Shaping a minibinder against a GIY-YIG nuclease family protein

The starting design is a 72-residue minibinder that lays a short strand and two helices against a GIY-YIG nuclease family protein from a Chloroflexota bacterium.

The target: MEFSWYIEEGKGLYALLLRLERAQEILIGKLGEFPFPAGMYIYIGSAWGAGGFQARLQRHLSRAGRNPGKMHWHIDYLLPFVYPEGVLLFPRWKCECALAALVAALPGASRFPPGFGASDCGCLGHLVLMR

The starting design: MKKKYSYDKDDIKVININRSKKFIKEMKKFRKKDLKEIKKIKDPEKREELKFYANLLYDGVKLLEKERKKNQ

Computed backbone of the complex, before any changes:
């Protein structure tokens, strides 16, 4: 099935809503191998780079549920195993770590695995598991 | 007057990708659970802060639900 959707022009932050259908061990680059529970995950990312939302989201969505090419980011190791459900866009928002902290502060949320997607910022991680 | 978190609901955009009713049902379950636990927080400033964060996320999910219904 091909995706047919419109990706907003511009730059900002995004929350990628991902579903893992079954529990599985997944190697996340140098961060390590982790026993990911089945469930709903929220990945917080930035589209402030060249190409904005269109380039970044096209890259992630093209890899989801597929055999990807070269692995560059932690999310690249997770994407083959998950199904994207939707994306929330926050145009012109700047602080990725603050948005991740907002989502992770919810009572049913936890950052998993620690440090995911945080190589550049050093925060506690940008992937949030909802329970 | 203190400045607090603020956002305009019109500043949140969504892209609906999957049409699974299971996703929407699960996110509504998460919303109910989060709001129930937030009500138990005794510090009113912390309670309002977390309620604001929950609304940010779950308003986005509500927009996704609306996009799905347009296509049915």
């Amino acid at each position: 099935m091909e995706f047919s959707w419109y990706i907003e022009e511009g730059k900002g932050l995004y929350a990628l809503l991902l579903r893992l259908e079954r529990a599985q061990e997944i190697l996340i680059g140098k961060l390590g191998e982790f026993p990911f529970p089945a469930g709903m995950y929220i990945y917080i990312g930035s589209a402030w780079g060249a190409g904005g939302f269109q380039a970044r989201l096209q890259r992630h969505l093209s890899r989801a549920g597929r055999n990807p090419g070269k692995m560059h980011w932690h999310i690249d190791y997770l994407l083959p195993f998950v199904y994207p459900e939707g994306v929330l866009l926050f145009p012109r928002w700047k602080c990725e770590c603050a948005l991740a902290a907002l989502v992770a502060a919810l009572p049913g949320a936890s950052r998993f695995p620690p440090g995911f997607g945080a190589s550049d910022c050093g925060c506690l991680g940008h992937l949030v598991l909802m329970r | 007057m203190k400045k607090k978190y603020s956002y305009d609901k019109d500043d949140i955009k969504v892209i609906n990708i999957n049409r699974s009713k299971k996703f929407i049902k699960e996110m509504k379950k998460f919303r109910k659970k989060d709001l129930k636990e937030i009500k138990k927080i005794k510090d009113p400033e912390k309670r309002e802060e977390l309620k604001f964060y929950a609304n940010l996320l779950y308003d986005g999910v509500k927009l996704l639900e609306k996009e799905r219904k347009k296509n049915q």

Binder Lys13, Ile15, Ile17 and Asn18 form backbone hydrogen bonds along the target strand that runs from Glu85 to Leu89. The binder's first helix crosses target Met40 and reaches the loop at Pro107, while its second rests on target Ile42, Phe90, Trp93 and Leu102. Every structure and every change in binding here is computed, and none is measured. Each round alters the template, meaning the best design so far, and is judged against it.

1. What happens when we change binder aspartate 34 to leucine, in the first helix? The variant is predicted to bind far worse and is set aside. Asp34 rests on target Pro107 and hydrogen-bonds to the backbone of Gly108, which a leucine side chain cannot do. That loss may matter, but the variant cannot be placed reliably on the target, so its contacts are unknown.

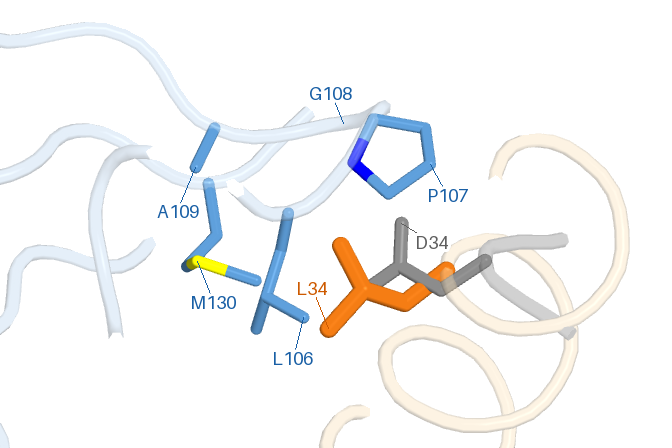
Aspartate 34 to leucine, overlaid on the template's pose, with the old side chain gray, the new one orange and target residues, including Pro107 and Gly108, blue. Throughout, dashed lines are the polar contacts of just the one model drawn; the discussion ignores those that don't recur across predictions.

2. How about phenylalanine 23 to lysine, earlier in that helix? Predicted binding is about the same, so the template stands. Phe23 lies against target Leu17, Met40 and Glu85, whereas lysine meets target Arg19, gaining a backbone hydrogen bond but bringing like charges together. New salt bridges, from binder Glu26 to target Arg19 and binder Arg68 to target Glu85, may offset the lost packing.

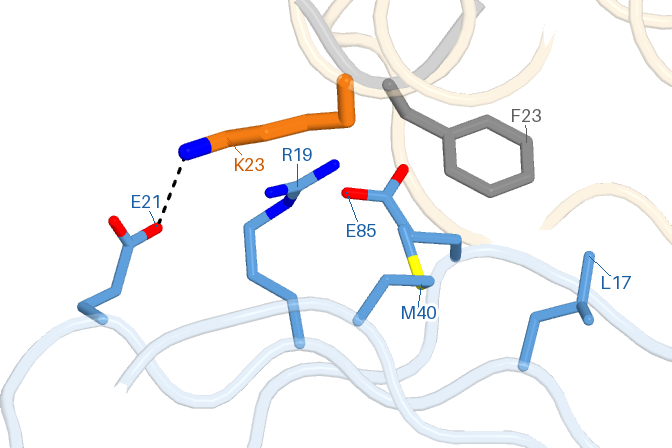
Phenylalanine 23 to lysine, with target Leu17, Arg19, Met40 and Glu85.

3. What follows from glutamate 26 to isoleucine, a turn further along? Affinity is expected to stay level, and Glu26 remains. Either side chain only grazes target Met40, so the added hydrophobic surface apparently finds little to cover.

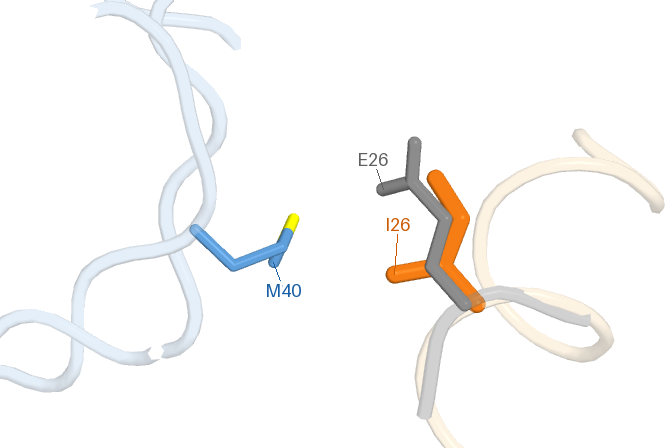
Glutamate 26 to isoleucine, beside target Met40.

4. In the second helix, what does tyrosine 58 to methionine do? It is expected to reduce affinity and is dropped. Tyr58 just brushes target Met130, while methionine holds no lasting contact, and binder Leu57 comes away from target Ile42. Gains elsewhere, including a salt bridge from binder Asp11 to target Arg92, evidently do not compensate. The ring may help to position its neighbours.

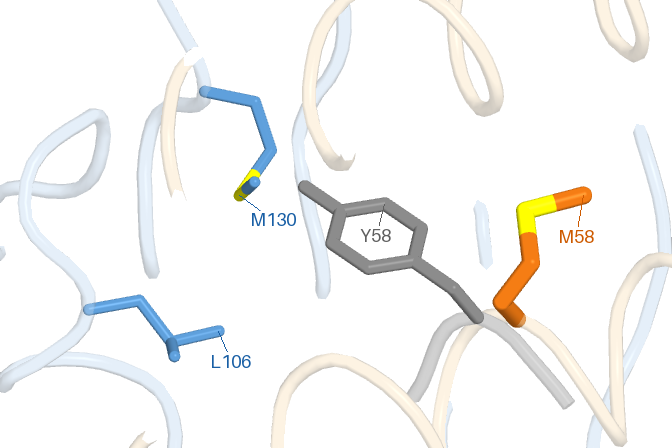
Tyrosine 58 to methionine, with target Leu106 and Met130.

5. What of asparagine 18 to arginine, in the loop after the binder's strand? The two designs perform alike in silico, so Asn18 stays. Arginine keeps the backbone hydrogen bond and packing with target Glu85, adds a salt bridge to it, and reaches Tyr83 and Pro84. It also approaches target Arg19, where repulsion may cancel those gains.

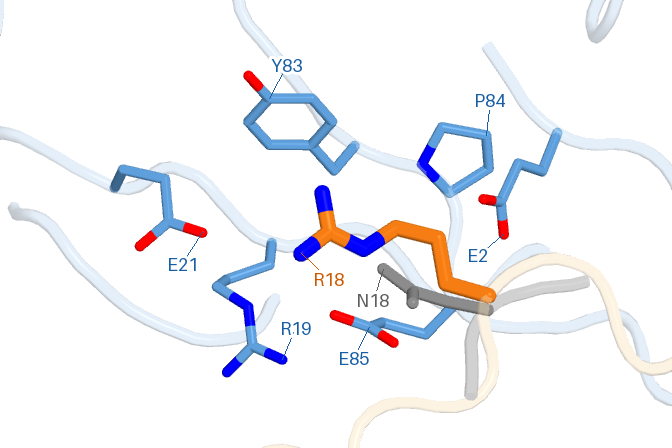
Asparagine 18 to arginine, among target Arg19, Tyr83, Pro84 and Glu85.

6. How does tyrosine 58 to isoleucine fare? This variant is predicted to bind more weakly, and the tyrosine is retained. The faint contact with target Met130 disappears, although binder Glu26 gains a salt bridge to target Arg19. With both non-aromatic replacements falling short, hydrophobicity alone seems not to supply what tyrosine offers this helix.

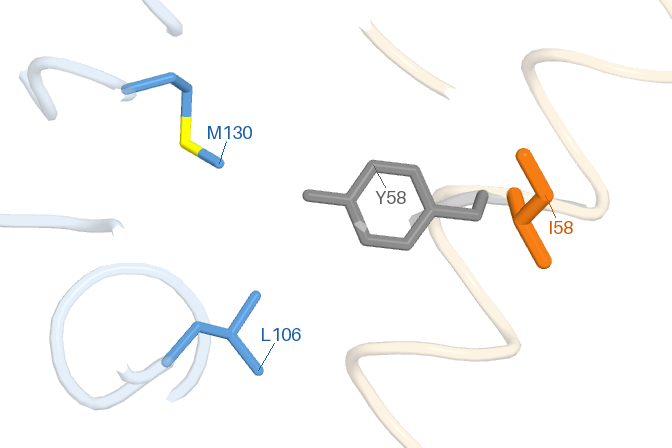
Tyrosine 58 to isoleucine, near target Leu106 and Met130.

7. Back in the loop, what comes of asparagine 18 to phenylalanine? It underperforms badly in silico and is discarded. Asn18 sits against target Glu85, bonded backbone to backbone, but no dependable arrangement emerges for the variant. A large nonpolar ring may be a poor neighbour for that charged patch.

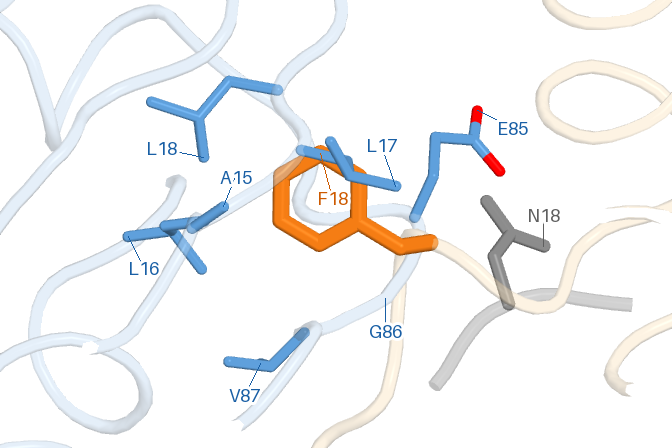
Asparagine 18 to phenylalanine, overlaid on the template's pose near target Leu17, Glu85 and Val87.

8. And asparagine 18 to leucine? Binding is predicted to be much weaker, leaving the template as it is. The modelled complex is too uncertain to show what becomes of the pairing with target Glu85. Leucine is close to asparagine in size, and the larger arginine is tolerated, so lost polarity is a likelier cause than bulk.

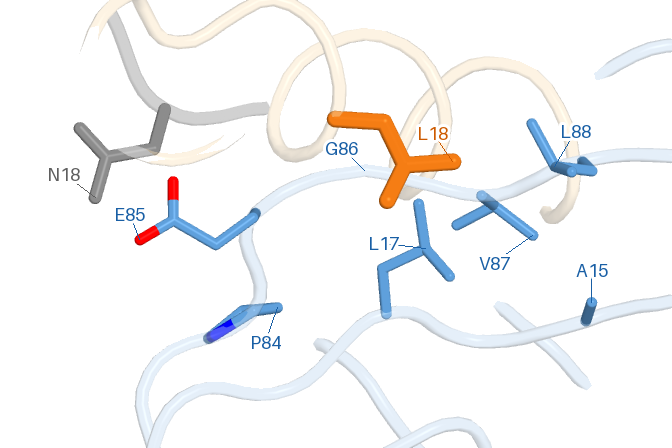
Asparagine 18 to leucine, overlaid on the template's pose beside target Pro84, Glu85 and Gly86.

9. What would you expect from tyrosine 5 to arginine, in the loop near the binder's amino terminus? Predicted affinity hardly moves, and the substitution is not kept. Neither residue stays in touch with the target, so the new charge appears to have no partner there.

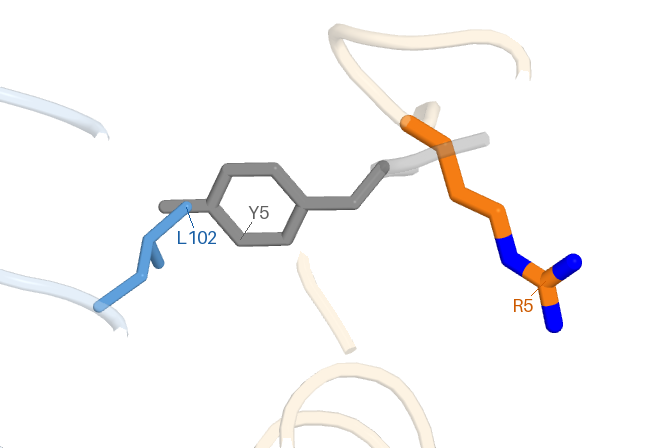
Tyrosine 5 to arginine, with target Leu102.

10. What if isoleucine 15 to tryptophan, in the strand, comes with serine 20 to histidine, in the following loop? The pair is predicted to bind far worse, and neither is adopted. Tryptophan keeps the backbone bond to target Val87 but trades Ile7 and Leu89 for Phe3, Trp5 and Leu61. Histidine loses serine's light touch on target Glu85. The bulky indole may fit poorly along the strand, though the two effects cannot be separated.

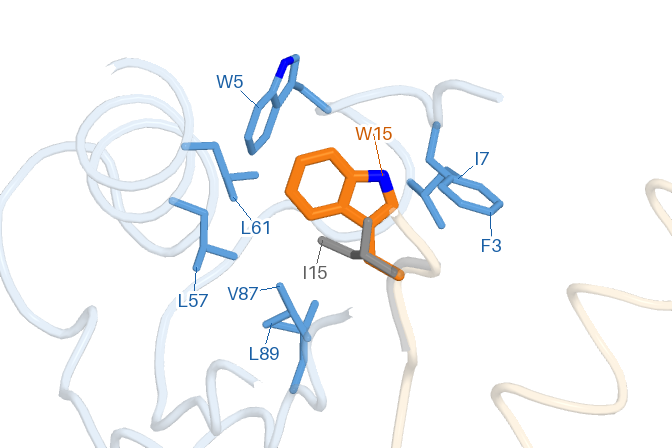
Isoleucine 15 to tryptophan, among target Phe3, Trp5, Ile7, Leu61, Val87 and Leu89.

11. Where do asparagine 16 to threonine, in the strand, and arginine 31 to tyrosine, in the first helix, take us? Computed binding is essentially unchanged, and so is the template. Asn16 skims target Glu85, while Thr16, Arg31 and Tyr31 have no persistent target contact. Salt bridges appear with target Arg19 and Arg92 as packing on Ile42 and Gly86 goes, perhaps an even exchange.

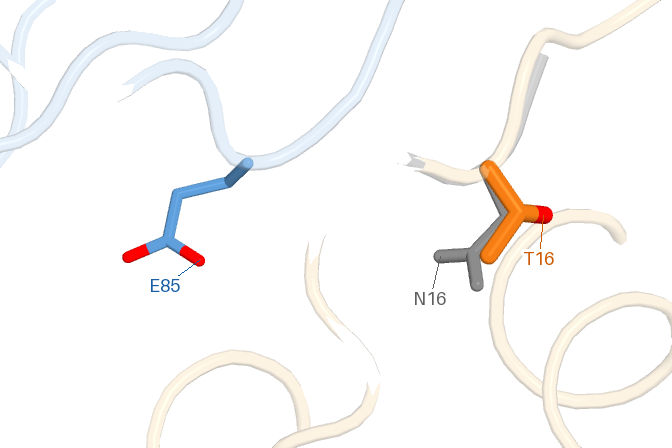
Asparagine 16 to threonine, beside target Glu85.

12. What about isoleucine 15 to phenylalanine together with aspartate 34 to alanine? The combination is expected to reduce affinity and is left behind. Phe15 holds on to target Ile7 and Val87 but loses Leu89. Ala34 scarcely reaches target Pro107 and lacks aspartate's hydrogen bond to Gly108. Either loss could be responsible, since neither substitution is tested alone.

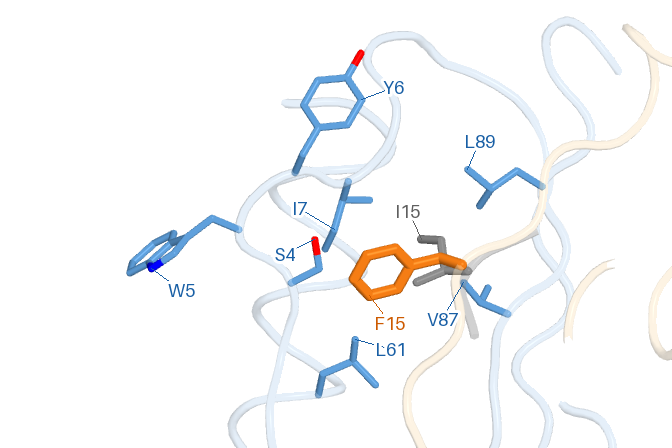
Isoleucine 15 to phenylalanine, with target Ile7, Val87 and Leu89.

13. How does the loop take asparagine 18 to isoleucine? The design is predicted to bind much more weakly, so asparagine stays. No trustworthy placement replaces the original contact with target Glu85. Aromatic and aliphatic side chains have now fared alike here, strengthening the inference that this position needs polarity.

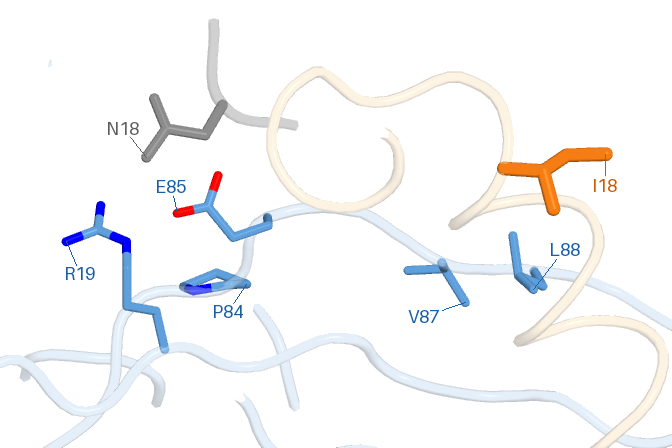
Asparagine 18 to isoleucine, overlaid on the template's pose near target Arg19, Pro84 and Glu85.

14. What is the effect of lysine 33 to proline, in the first helix? It is expected to reduce affinity sharply and is rejected. Lys33 hydrogen-bonds to the backbone of target Arg131, whereas the variant's position on the target is unresolved. Proline cannot donate that bond and also lacks the amide hydrogen a helix relies on, so it may distort this whole stretch.

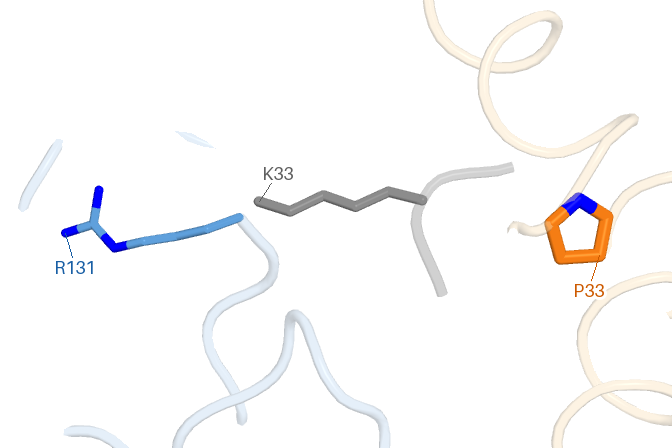
Lysine 33 to proline, overlaid on the template's pose beside target Arg131.

15. Suppose lysine 13 to isoleucine, in the strand, accompanies phenylalanine 30 to leucine, in the first helix: what then? The variant underperforms in silico and goes no further. Ile13 preserves the contacts with target Glu8 and Leu89 and adds Pro91, while Leu30 keeps target Met40 and Arg131 but loses Met130. Binder Ile12 and Ile15 also lose packing along the target strand. A loosened strand or the missing ring could explain the result.

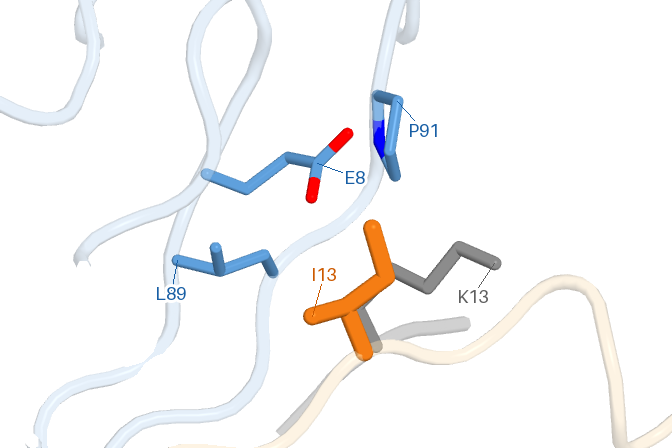
Lysine 13 to isoleucine, with target Glu8, Leu89 and Pro91.

16. What does lysine 22 to histidine bring, early in the first helix? It makes no appreciable difference to predicted binding, and Lys22 remains. Lysine has only a glancing contact with target Glu21 and histidine has none that lasts, so there seems to be little to lose.

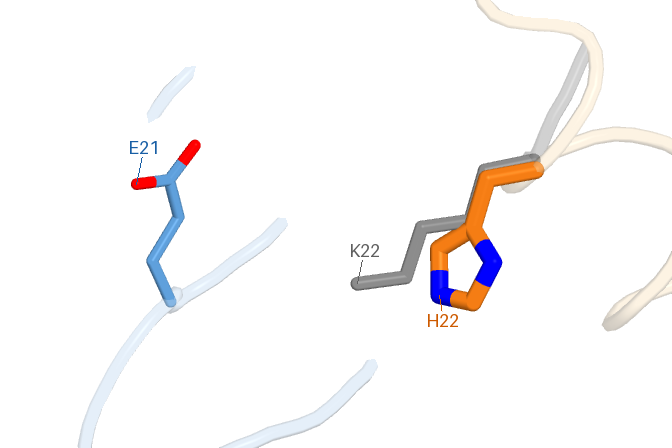
Lysine 22 to histidine, near target Glu21.

17. How do isoleucine 17 to valine and arginine 19 to valine fare, on either side of binder Asn18? The pair is predicted to bind better and becomes the new template. Val17 retains isoleucine's contacts with target Leu61, Pro84, Glu85 and Gly86. Where binder Arg19 has no stable contact, Val19 lies against target Glu85 and pairs with its backbone, and binder Ser20 gains a backbone hydrogen bond to the same residue. Valine favors extended backbones, so it may prolong the strand pairing, but neither substitution can take the credit alone.

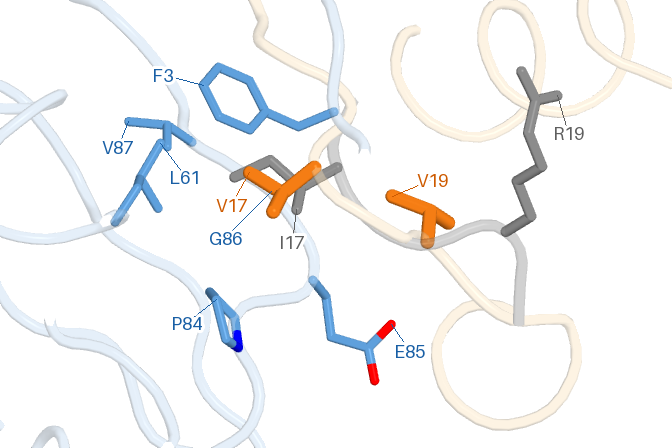
Isoleucine 17 to valine and arginine 19 to valine, with target Leu61, Pro84, Glu85 and Gly86.

18. On this template, what happens with isoleucine 15 to valine? The variant is predicted to bind about as well, and Ile15 is kept. Valine touches the same target residues, Ile7, Val87 and Leu89, and preserves the backbone bond to Val87. A compact, beta-branched side chain appears sufficient at this strand position.

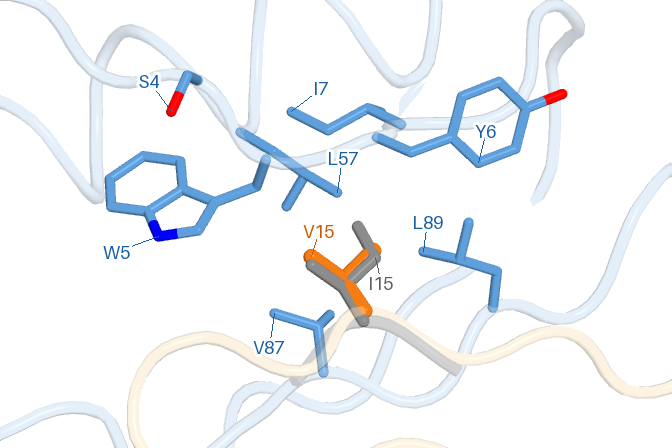
Isoleucine 15 to valine, among target Ile7, Val87 and Leu89.

19. What comes of arginine 31 to leucine, in the first helix? It is expected to enhance affinity and is carried forward. Arg31 has no settled target contact, while leucine lightly touches target Leu106. Binder Met27 now meets target Met40, and binder Phe30 leaves Met40 and gains Gly108 and Ala109. The salt bridge from binder Lys22 to target Glu21 goes, as does a hydrogen bond from binder Ser20 to target Glu85. Leucine's own contact explains little, but it may reseat the helix. Tyrosine here brought no predicted gain, though on an earlier template and with a second substitution.

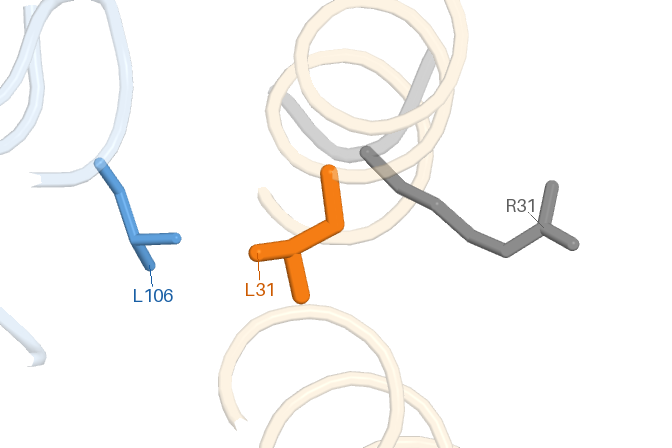
Arginine 31 to leucine, beside target Leu106.

The best design overall combines isoleucine 17 to valine, arginine 19 to valine and arginine 31 to leucine. It is predicted to bind far better than the starting design, and its interface is modelled with confidence.

The final design: MKKKYSYDKDDIKVINVNVSKKFIKEMKKFLKKDLKEIKKIKDPEKREELKFYANLLYDGVKLLEKERKKNQ

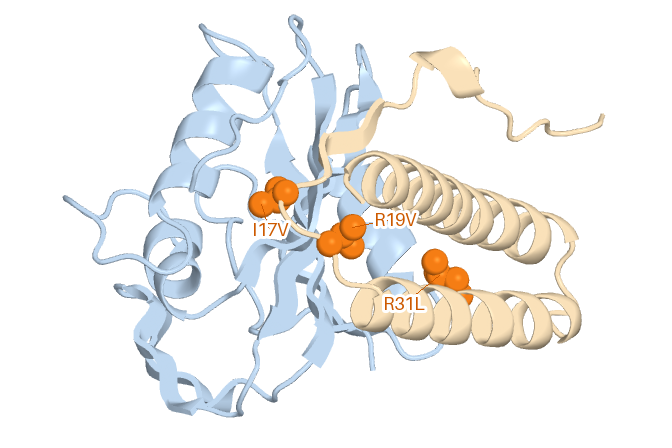
The whole final complex, with the target pale blue, the binder pale orange and the side chains that differ from the start as orange spheres.

So what does this target want from a binder? The predictions favor backbone pairing along target Glu85 to Leu89, supplied by binder positions 13, 15 and 17 to 19. Position 15 suits isoleucine or valine, nestled against target Ile7, Val87 and Leu89. Valines at 17 and 19 are favored as a pair, with a polar residue, asparagine or arginine, between them.

Along the helices, the predictions favor mostly hydrophobic contact. Binder Phe23 and Met27 cover target Met40, although lysine is tolerated at 23, and binder Phe30 lies against target Gly108, Ala109 and Met130, with leucine preferred next door at 31. Binder Asp34 and Ile38 meet target Pro107, while binder Tyr53, Leu56 and Leu57 cover target Leu102, Phe90 and Ile42 respectively. Tyr58 is worth keeping despite its scant contact.

The predictions argue against hydrophobic residues at binder position 18, proline at 33, leucine at 34, and methionine or isoleucine at 58. Aromatic residues at 15, leucine at 30 and alanine at 34 are also suspect, though each appears only alongside another substitution. Extra salt bridges are no assurance of better predicted binding.